Client: What surface of the Helicobacter IceA2 protein does this minibinder cover?

Consultant: A patch of strands and adjoining loops, with exposed backbone, hydrophobic side chains and lysines. All structures and outcomes here come from computer predictions, with nothing measured at the bench.

Client: The target sequence is: MAYIVKLENNQAKLYENGSYKRSVGSNVSSANCSDEWTICIEKGLAKLYTTKTGSFKRSIGESNAVSAQVNGDSIFISYANGTTKEYKASSGSFVRSC

The starting binder is: SRKAILTRHFDRFEEAAARAAKDPARFLAVIDHTVDVANELLKDSDRLIKLFNPVGSNMNDAYYAKSEKELKENVRLAREAFDKLIRAMQ

Predicted starting complex, target first:
Amino acid sequence: MAYIVKLENNQAKLYENGSYKRSVGSNVSSANCSDEWTICIEKGLAKLYTTKTGSFKRSIGESNAVSAQVNGDSIFISYANGTTKEYKASSGSFVRSC
Amino acid sequence: SRKAILTRHFDRFEEAAARAAKDPARFLAVIDHTVDVANELLKDSDRLIKLFNPVGSNMNDAYYAKSEKELKENVRLAREAFDKLIRAMQ
């Protein structure tokens, strides 16, 4: 099973195996997902949702986020100043600057 | 009832927001706990999950507020979204 995310109508639309399942977020400018976590950039903040339910979990990181990637429990957030930082999805804790 | 539990936790969020400048760590902990409680209580309803998501998002926006004015606005938006959720649970 594989989830992908597409941006449409300022929301992150989640498809499982090609079938639309749910939408998350508002004012979404960038989104990425795994089968467990979906990360959206909403007005410069990274917002985390559970992929399989669409439930909001937490905001992660700092203001002025422009994009983020998901790899397992790792969230990599890139900021407007060109820096990228790693966080844990499960706790929101900062791990390192990249 | 789920409504009563959610209302108590949202009231705690508003109380913690009033002291957010003095104790930002507690404010975040209250927000995270409120989200966890709500997600557990609402887990079986896609419709109610969608109505709660703006509540959680606005509570977190309040944590990131850069001024008291911005904090109060995000608390107001969270309350507005919360009231909509509660009305839907009738």
């Amino acid at each position: 099973m594989a989830y992908i995310v597409k941006l449409e109508n300022n929301q992150a639309k989640l498809y499982e195996n090609g079938s639309y399942k749910r939408s998350v977020g508002s004012n979404v400018s960038s989104a990425n997902c795994s089968d467990e976590w979906t990360i959206c950039i909403e007005k410069g903040l990274a917002k985390l949702y559970t992929t399989k339910t669409g439930s909001f979990k937490r905001s992660i990181g700092e203001s002025n986020a422009v994009s983020a990637q998901v790899n397992g429990d790792s969230i990599f957030i890139s900021y407007a100043n060109g820096t990228t930082k790693e966080y844990k999805a499960s706790s929101g804790s900062f791990v390192r600057s990249c | 009832s789920r409504k009563a539990i959610l209302t108590r936790h949202f009231d705690r969020f508003e109380e913690a927001a009033a002291r957010a400048a003095k104790d930002p760590a507690r404010f975040l902990a209250v927000i995270d706990h409120t989200v966890d409680v709500a997600n557990e209580l609402l887990k079986d309803s896609d419709r109610l999950i969608k109505l709660f998501n703006p509540v959680g998002s606005n509570m977190n926006d309040a944590y990131y507020a850069k001024s008291e004015k911005e904090l109060k606005e995000n608390v107001r938006l969270a309350r507005e979204a919360f009231d909509k959720l509660i009305r839907a649970m009738q």

How do they meet?

Consultant: From the binder's second helix, V35, D36 and N39 reach target F56 and K57. From its third, I49 and N53 meet the target's G54 to F56 loop, S57 and D61 engage target K47, and N60 and Y64 lie along the stretch from target F56 to E62. Each variant is compared with the template, the best design so far.

Client: What happens with N60Y and D61N?

Consultant: They give a predicted gain and become the template. Binder N60 packed on target F56 and S59 and hydrogen-bonded to the S59 backbone. Tyrosine gives up that bond but also packs on R58. Binder N61 replaces the salt bridge to target K47 with a hydrogen bond. Elsewhere, binder N39 gains a bond to target S55, and D36 loses its salt bridge to target K57. The ring's broader coverage may help, though the changes aren't separated.

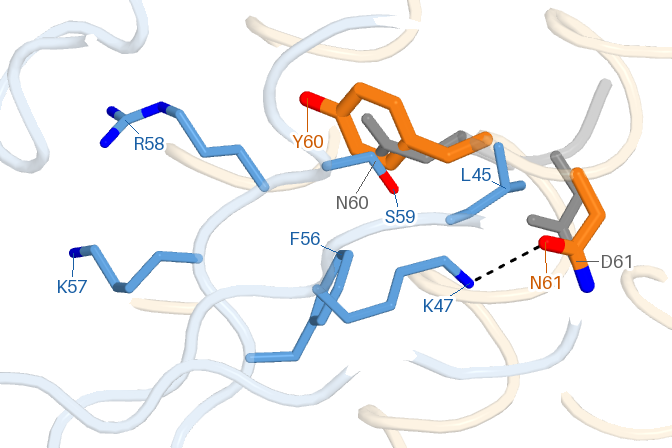
N60Y and D61N near target K47, F56, R58 and S59, with old side chains gray, new ones orange and target residues blue. Dashes in these pictures mark polar contacts in a single prediction; a bond that most other predictions lack is treated as absent in the text.

Client: And I49T with N53L?

Consultant: A large predicted loss, with no reliable binding arrangement. Binder I49 rested on target S55, while N53 hydrogen-bonded to the backbone of target G54 and F56. Threonine is smaller and more polar than isoleucine, and leucine's side chain cannot hydrogen-bond, so either could be responsible.

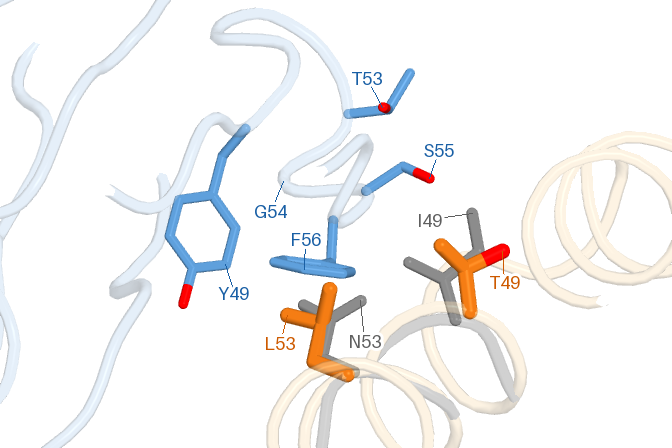
I49T and N53L laid onto the template's pose, beside target G54, S55 and F56.

Client: How about Y64L and K66F?

Consultant: The prediction is essentially level, so the template stays. Binder Y64 packed on target L45, S59, G61 and E62 and bonded to the G61 backbone; leucine keeps only L45. Loop position 66 grazes target S63 either way. Binder D36 regains its salt bridge and S57 packs on target F56, which may compensate, although N39 loses its bond to target S55.

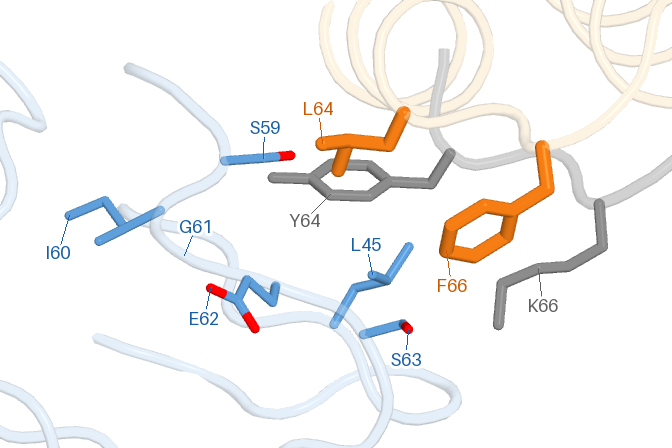
Y64L and K66F with target L45 and S59 through S63.

Client: What do G56S and N61T do?

Consultant: They bring a steep predicted loss, and the binder has no dependable placement. Binder G56 only brushed target F56, and N61 bonded to target K47. Serine might crowd the phenylalanine, or threonine might miss the lysine; the pair can't tell us which.

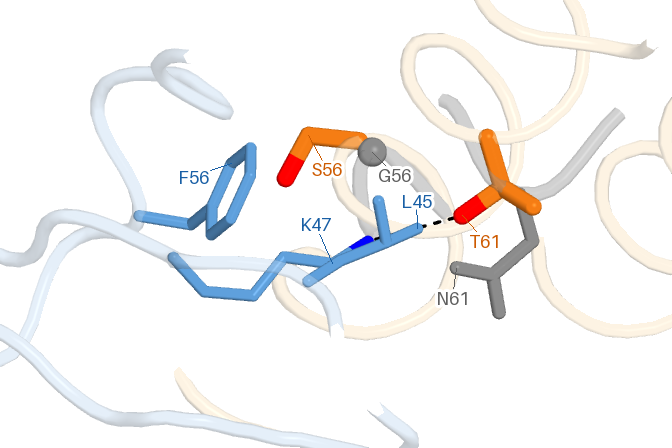
G56S and N61T near target L45, K47 and F56.

Client: What about Y64P?

Consultant: The predicted loss is large, with no trustworthy pose. Proline removes the ring lying across target L45 and S59, along with its bond to the G61 backbone. It also lacks the backbone hydrogen a helix uses, so it probably distorts the third helix.

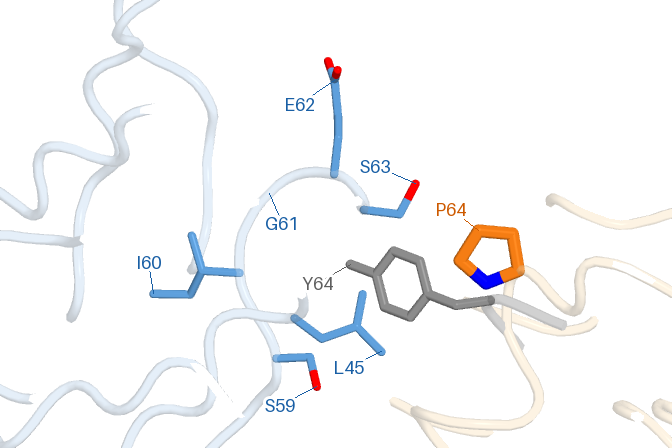
Y64P beside target L45 and S59 through S63.

Client: Suppose we combine R12E, R19Q, P24R and N61D?

Consultant: Predicted binding is about unchanged, and none is kept. Binder positions 12, 19 and 24 have no steady target contact before or after. D61 restores the salt bridge to target K47, while binder Y64 stops packing on target S59 and G61. Those effects may cancel.

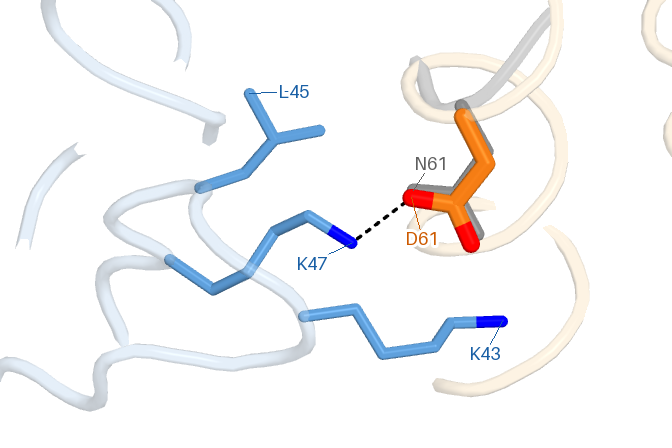
N61D with target K43, L45 and K47.

Client: How do Y64K and K66Q fare?

Consultant: They produce a large predicted loss. Binder K64 still touches target L45 and bonds to the G61 backbone, but drops the packing on S59, G61 and E62. Q66 loses the faint touch on target S63, and binder N39 its bond to S55. The leucine variant held level with similarly reduced packing, so charge beside hydrophobic L45 may matter, though Q66 could contribute.

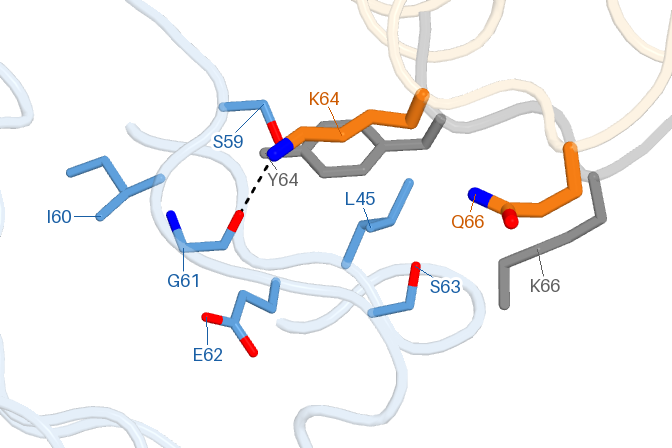
Y64K and K66Q near target L45, G61, E62 and S63.

Client: And N61K alone?

Consultant: That is a heavy predicted loss, leaving the binder's position uncertain. Binder N61 hydrogen-bonded to target K47. A lysine there would set one positive charge against another, so repulsion is the likely cause.

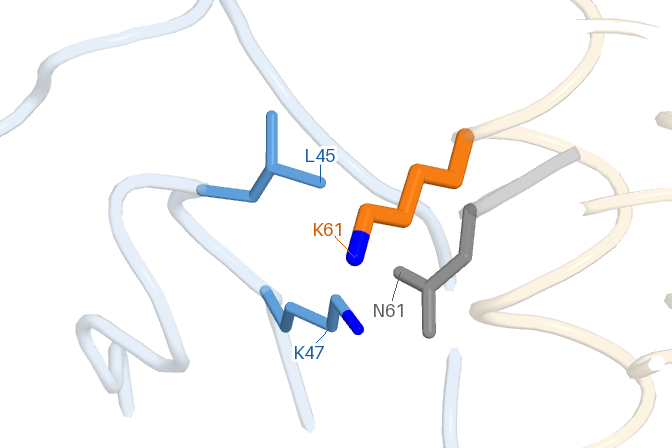
N61K beside target L45 and K47.

Client: What comes of V35F with Y64F?

Consultant: Another large predicted loss, without a credible pose. Binder V35 fitted against target F56 and K57, where phenylalanine may be too bulky. Y64F removes the hydroxyl that presumably bonded to the target's G61 backbone. The leucine variant managed without that bond, which casts suspicion on V35F without proving it.

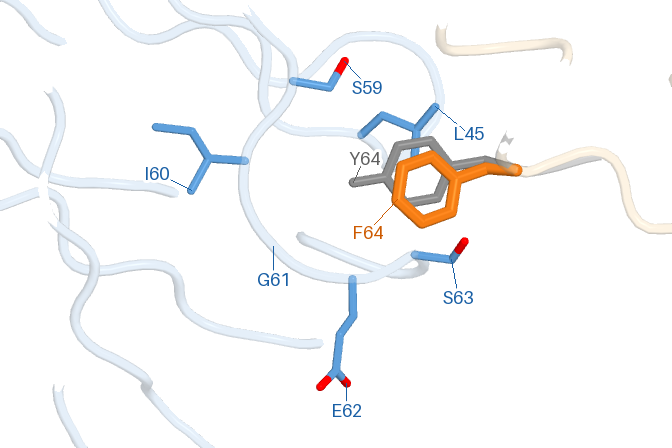
Y64F laid onto the template's pose, near target L45, S59 and G61.

Client: What about N53Y, S57A, Y60A and Y64L together?

Consultant: The predicted loss is severe, and no convincing complex forms. The binder gives up the N53 amide that bonded to the target's loop backbone, the S57 hydroxyl facing target K47, and the rings covering target F56 to E62. With so much removed, no single change can be blamed.

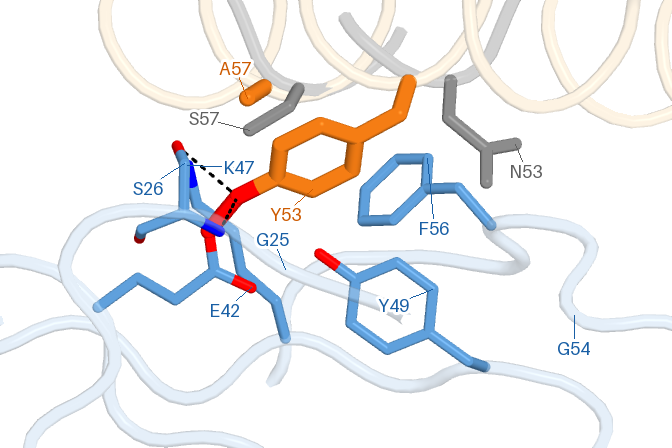
N53Y and S57A near target K47, Y49, G54 and F56.

Client: And I49T paired with N61K?

Consultant: Again a large predicted loss with no settled pose. Binder I49 packed on target S55 and N61 bonded to target K47. N61K did comparable harm alone, so this says little about threonine.

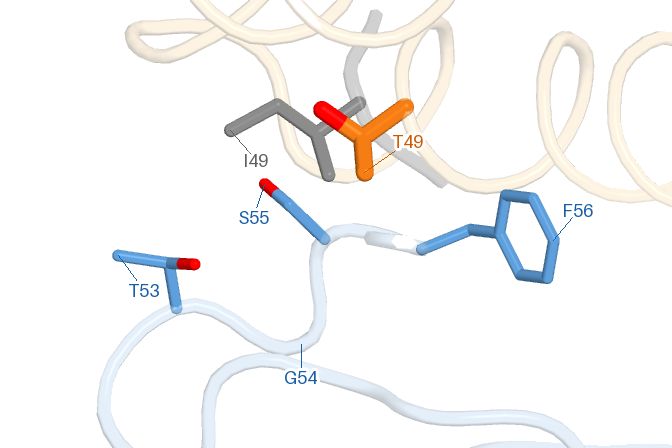
I49T beside target T53, G54, S55 and F56.

Client: How does the set N39Y, G56W, N61T and Y64N do?

Consultant: It shows a major predicted loss, and its placement is unreliable. Binder N39 bonded to target S55 and the F56 backbone, and G56 sat just beside F56, so large rings at both sites may clash. The other changes disturb the bond to target K47 and the packing around L45. Their shares can't be separated.

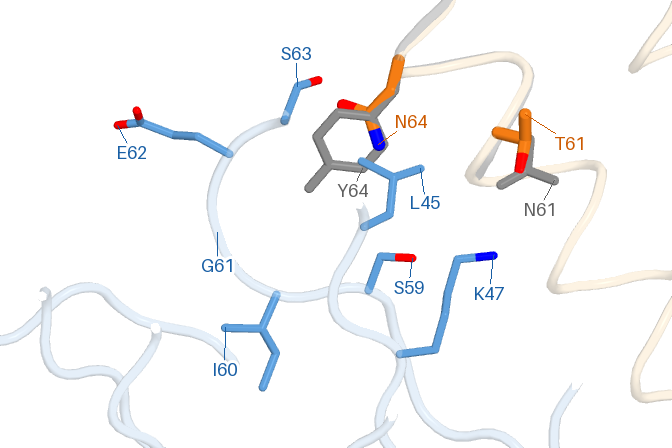
N61T and Y64N laid onto the template's pose, near target L45, K47 and G61.

Client: What does I49V do?

Consultant: It causes a large predicted loss, with no firm pose. Valine is just one carbon shorter than the isoleucine that packed on target S55. That suggests a closely fitted site, though this modest contact hardly explains so large an effect.

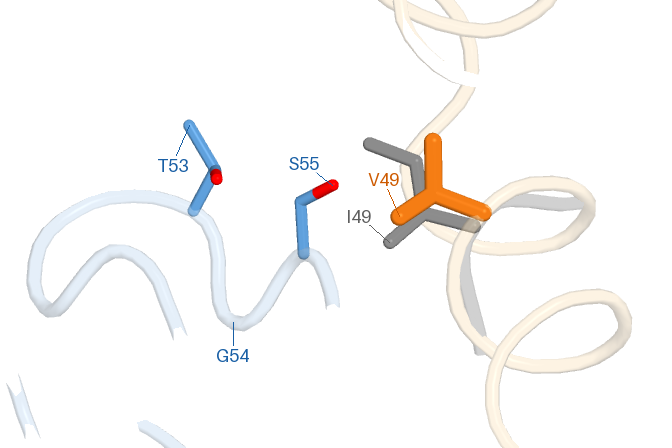
I49V laid onto the template's pose, beside target T53, G54 and S55.

Client: And R12L?

Consultant: A predicted gain, making this the template. Binder position 12, in the first helix, has no steady target contact with either side chain, so contacts don't explain it. Leucine might stabilize the binder's own fold.

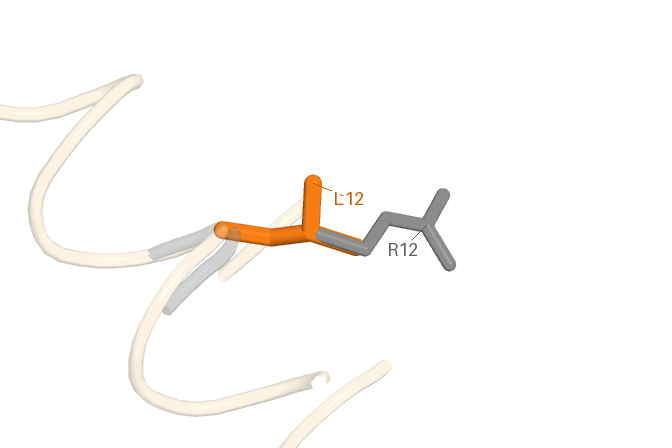
R12L, with no target residue close enough to draw.

Client: What about D32E, L42F, N61D and I86M?

Consultant: Together they earn a predicted gain, and all are carried forward. Binder D61 turns the hydrogen bond with target K47 back into a salt bridge. Positions 32, 42 and 86 make no steady target contact before or after. Binder V35 picks up packing on target K57, while N39 loses its bond to S55. The charge pairing is plausible help, but N61D also appeared in a level variant, so credit stays with the group.

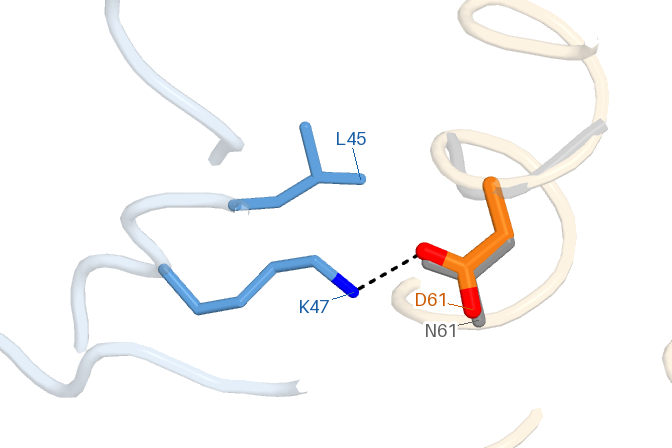
N61D next to target L45 and K47.

Client: How does I49Y turn out?

Consultant: It gives a large predicted loss. The binder's isoleucine packed on target S55; tyrosine packs on target T53, G54 and S55 and bonds to the T53 backbone. More contact isn't necessarily a better fit. Taken with the valine result, this suggests the site wants isoleucine's particular size and shape.

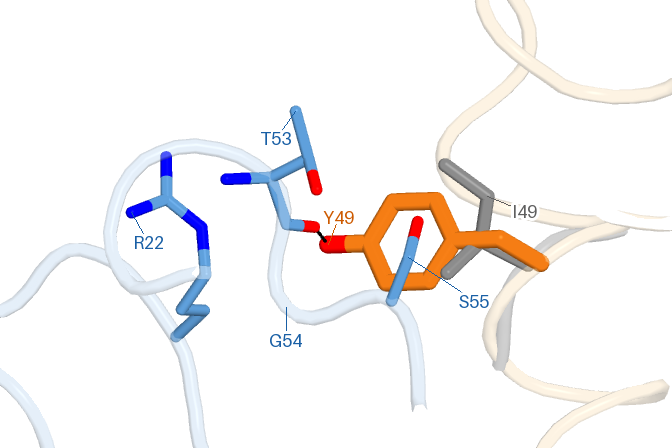
I49Y with target R22, T53, G54 and S55.

Client: And N53D?

Consultant: There is a predicted loss, so the template stands. The binder's aspartate keeps the packing and backbone bond at target F56 and adds packing on target Y49, but loses the G54 backbone bond and S55 packing. Binder N39 regains its bond to S55. Asparagine can both donate and accept hydrogen bonds, whereas charged aspartate only accepts, which probably suits this backbone less.

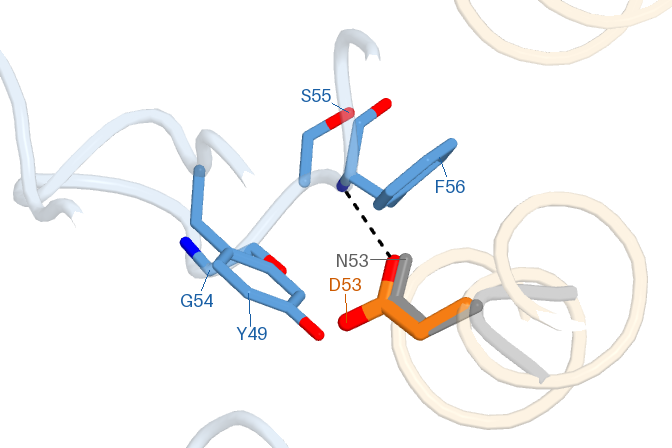
N53D near target Y49, G54, S55 and F56.

Client: Which design is best overall?

Consultant: The one carrying R12L, D32E, L42F, N60Y and I86M, with position 61 back at its original aspartate. It shows a large predicted gain over the start and a confidently modelled interface, where binder K66 also hydrogen-bonds to target S63.

Its sequence is: SRKAILTRHFDLFEEAAARAAKDPARFLAVIEHTVDVANELFKDSDRLIKLFNPVGSNMYDAYYAKSEKELKENVRLAREAFDKLMRAMQ

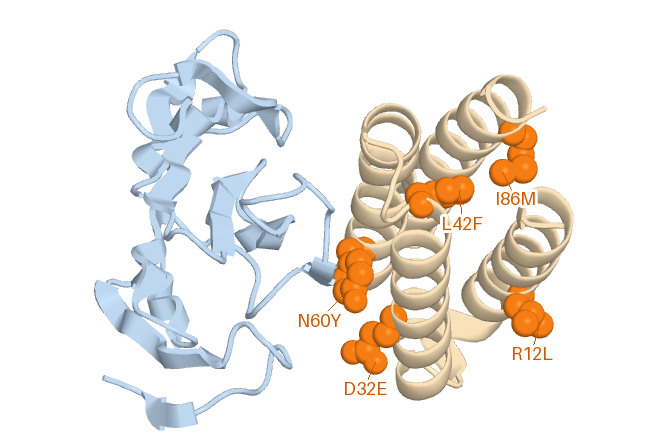
The final complex, with the target pale blue, the binder pale orange and side chains that differ from the start as orange spheres.

Client: So what does this target want from a binder?

Consultant: The predictions favor a third helix fitted closely to the target's loop and neighboring strands. Keep isoleucine at binder 49 against target S55, and asparagine at 53 for the G54 and F56 backbone. Meet target K47 with serine at 57 and aspartate or asparagine at 61. Tyrosine at 60 covers target F56, R58 and S59, and tyrosine at 64 covers L45 through to E62, though leucine there held level in one pairing. Binder V35, N39 and G56 surround target F56 and were only changed in losing combinations, so retaining them is the cautious choice.

The predictions argue against lysine at binder 61, proline at 64, valine or tyrosine at 49 and aspartate at 53. Less certainly, avoid positive charge at 64 and extra bulk at 35, 39 or 56.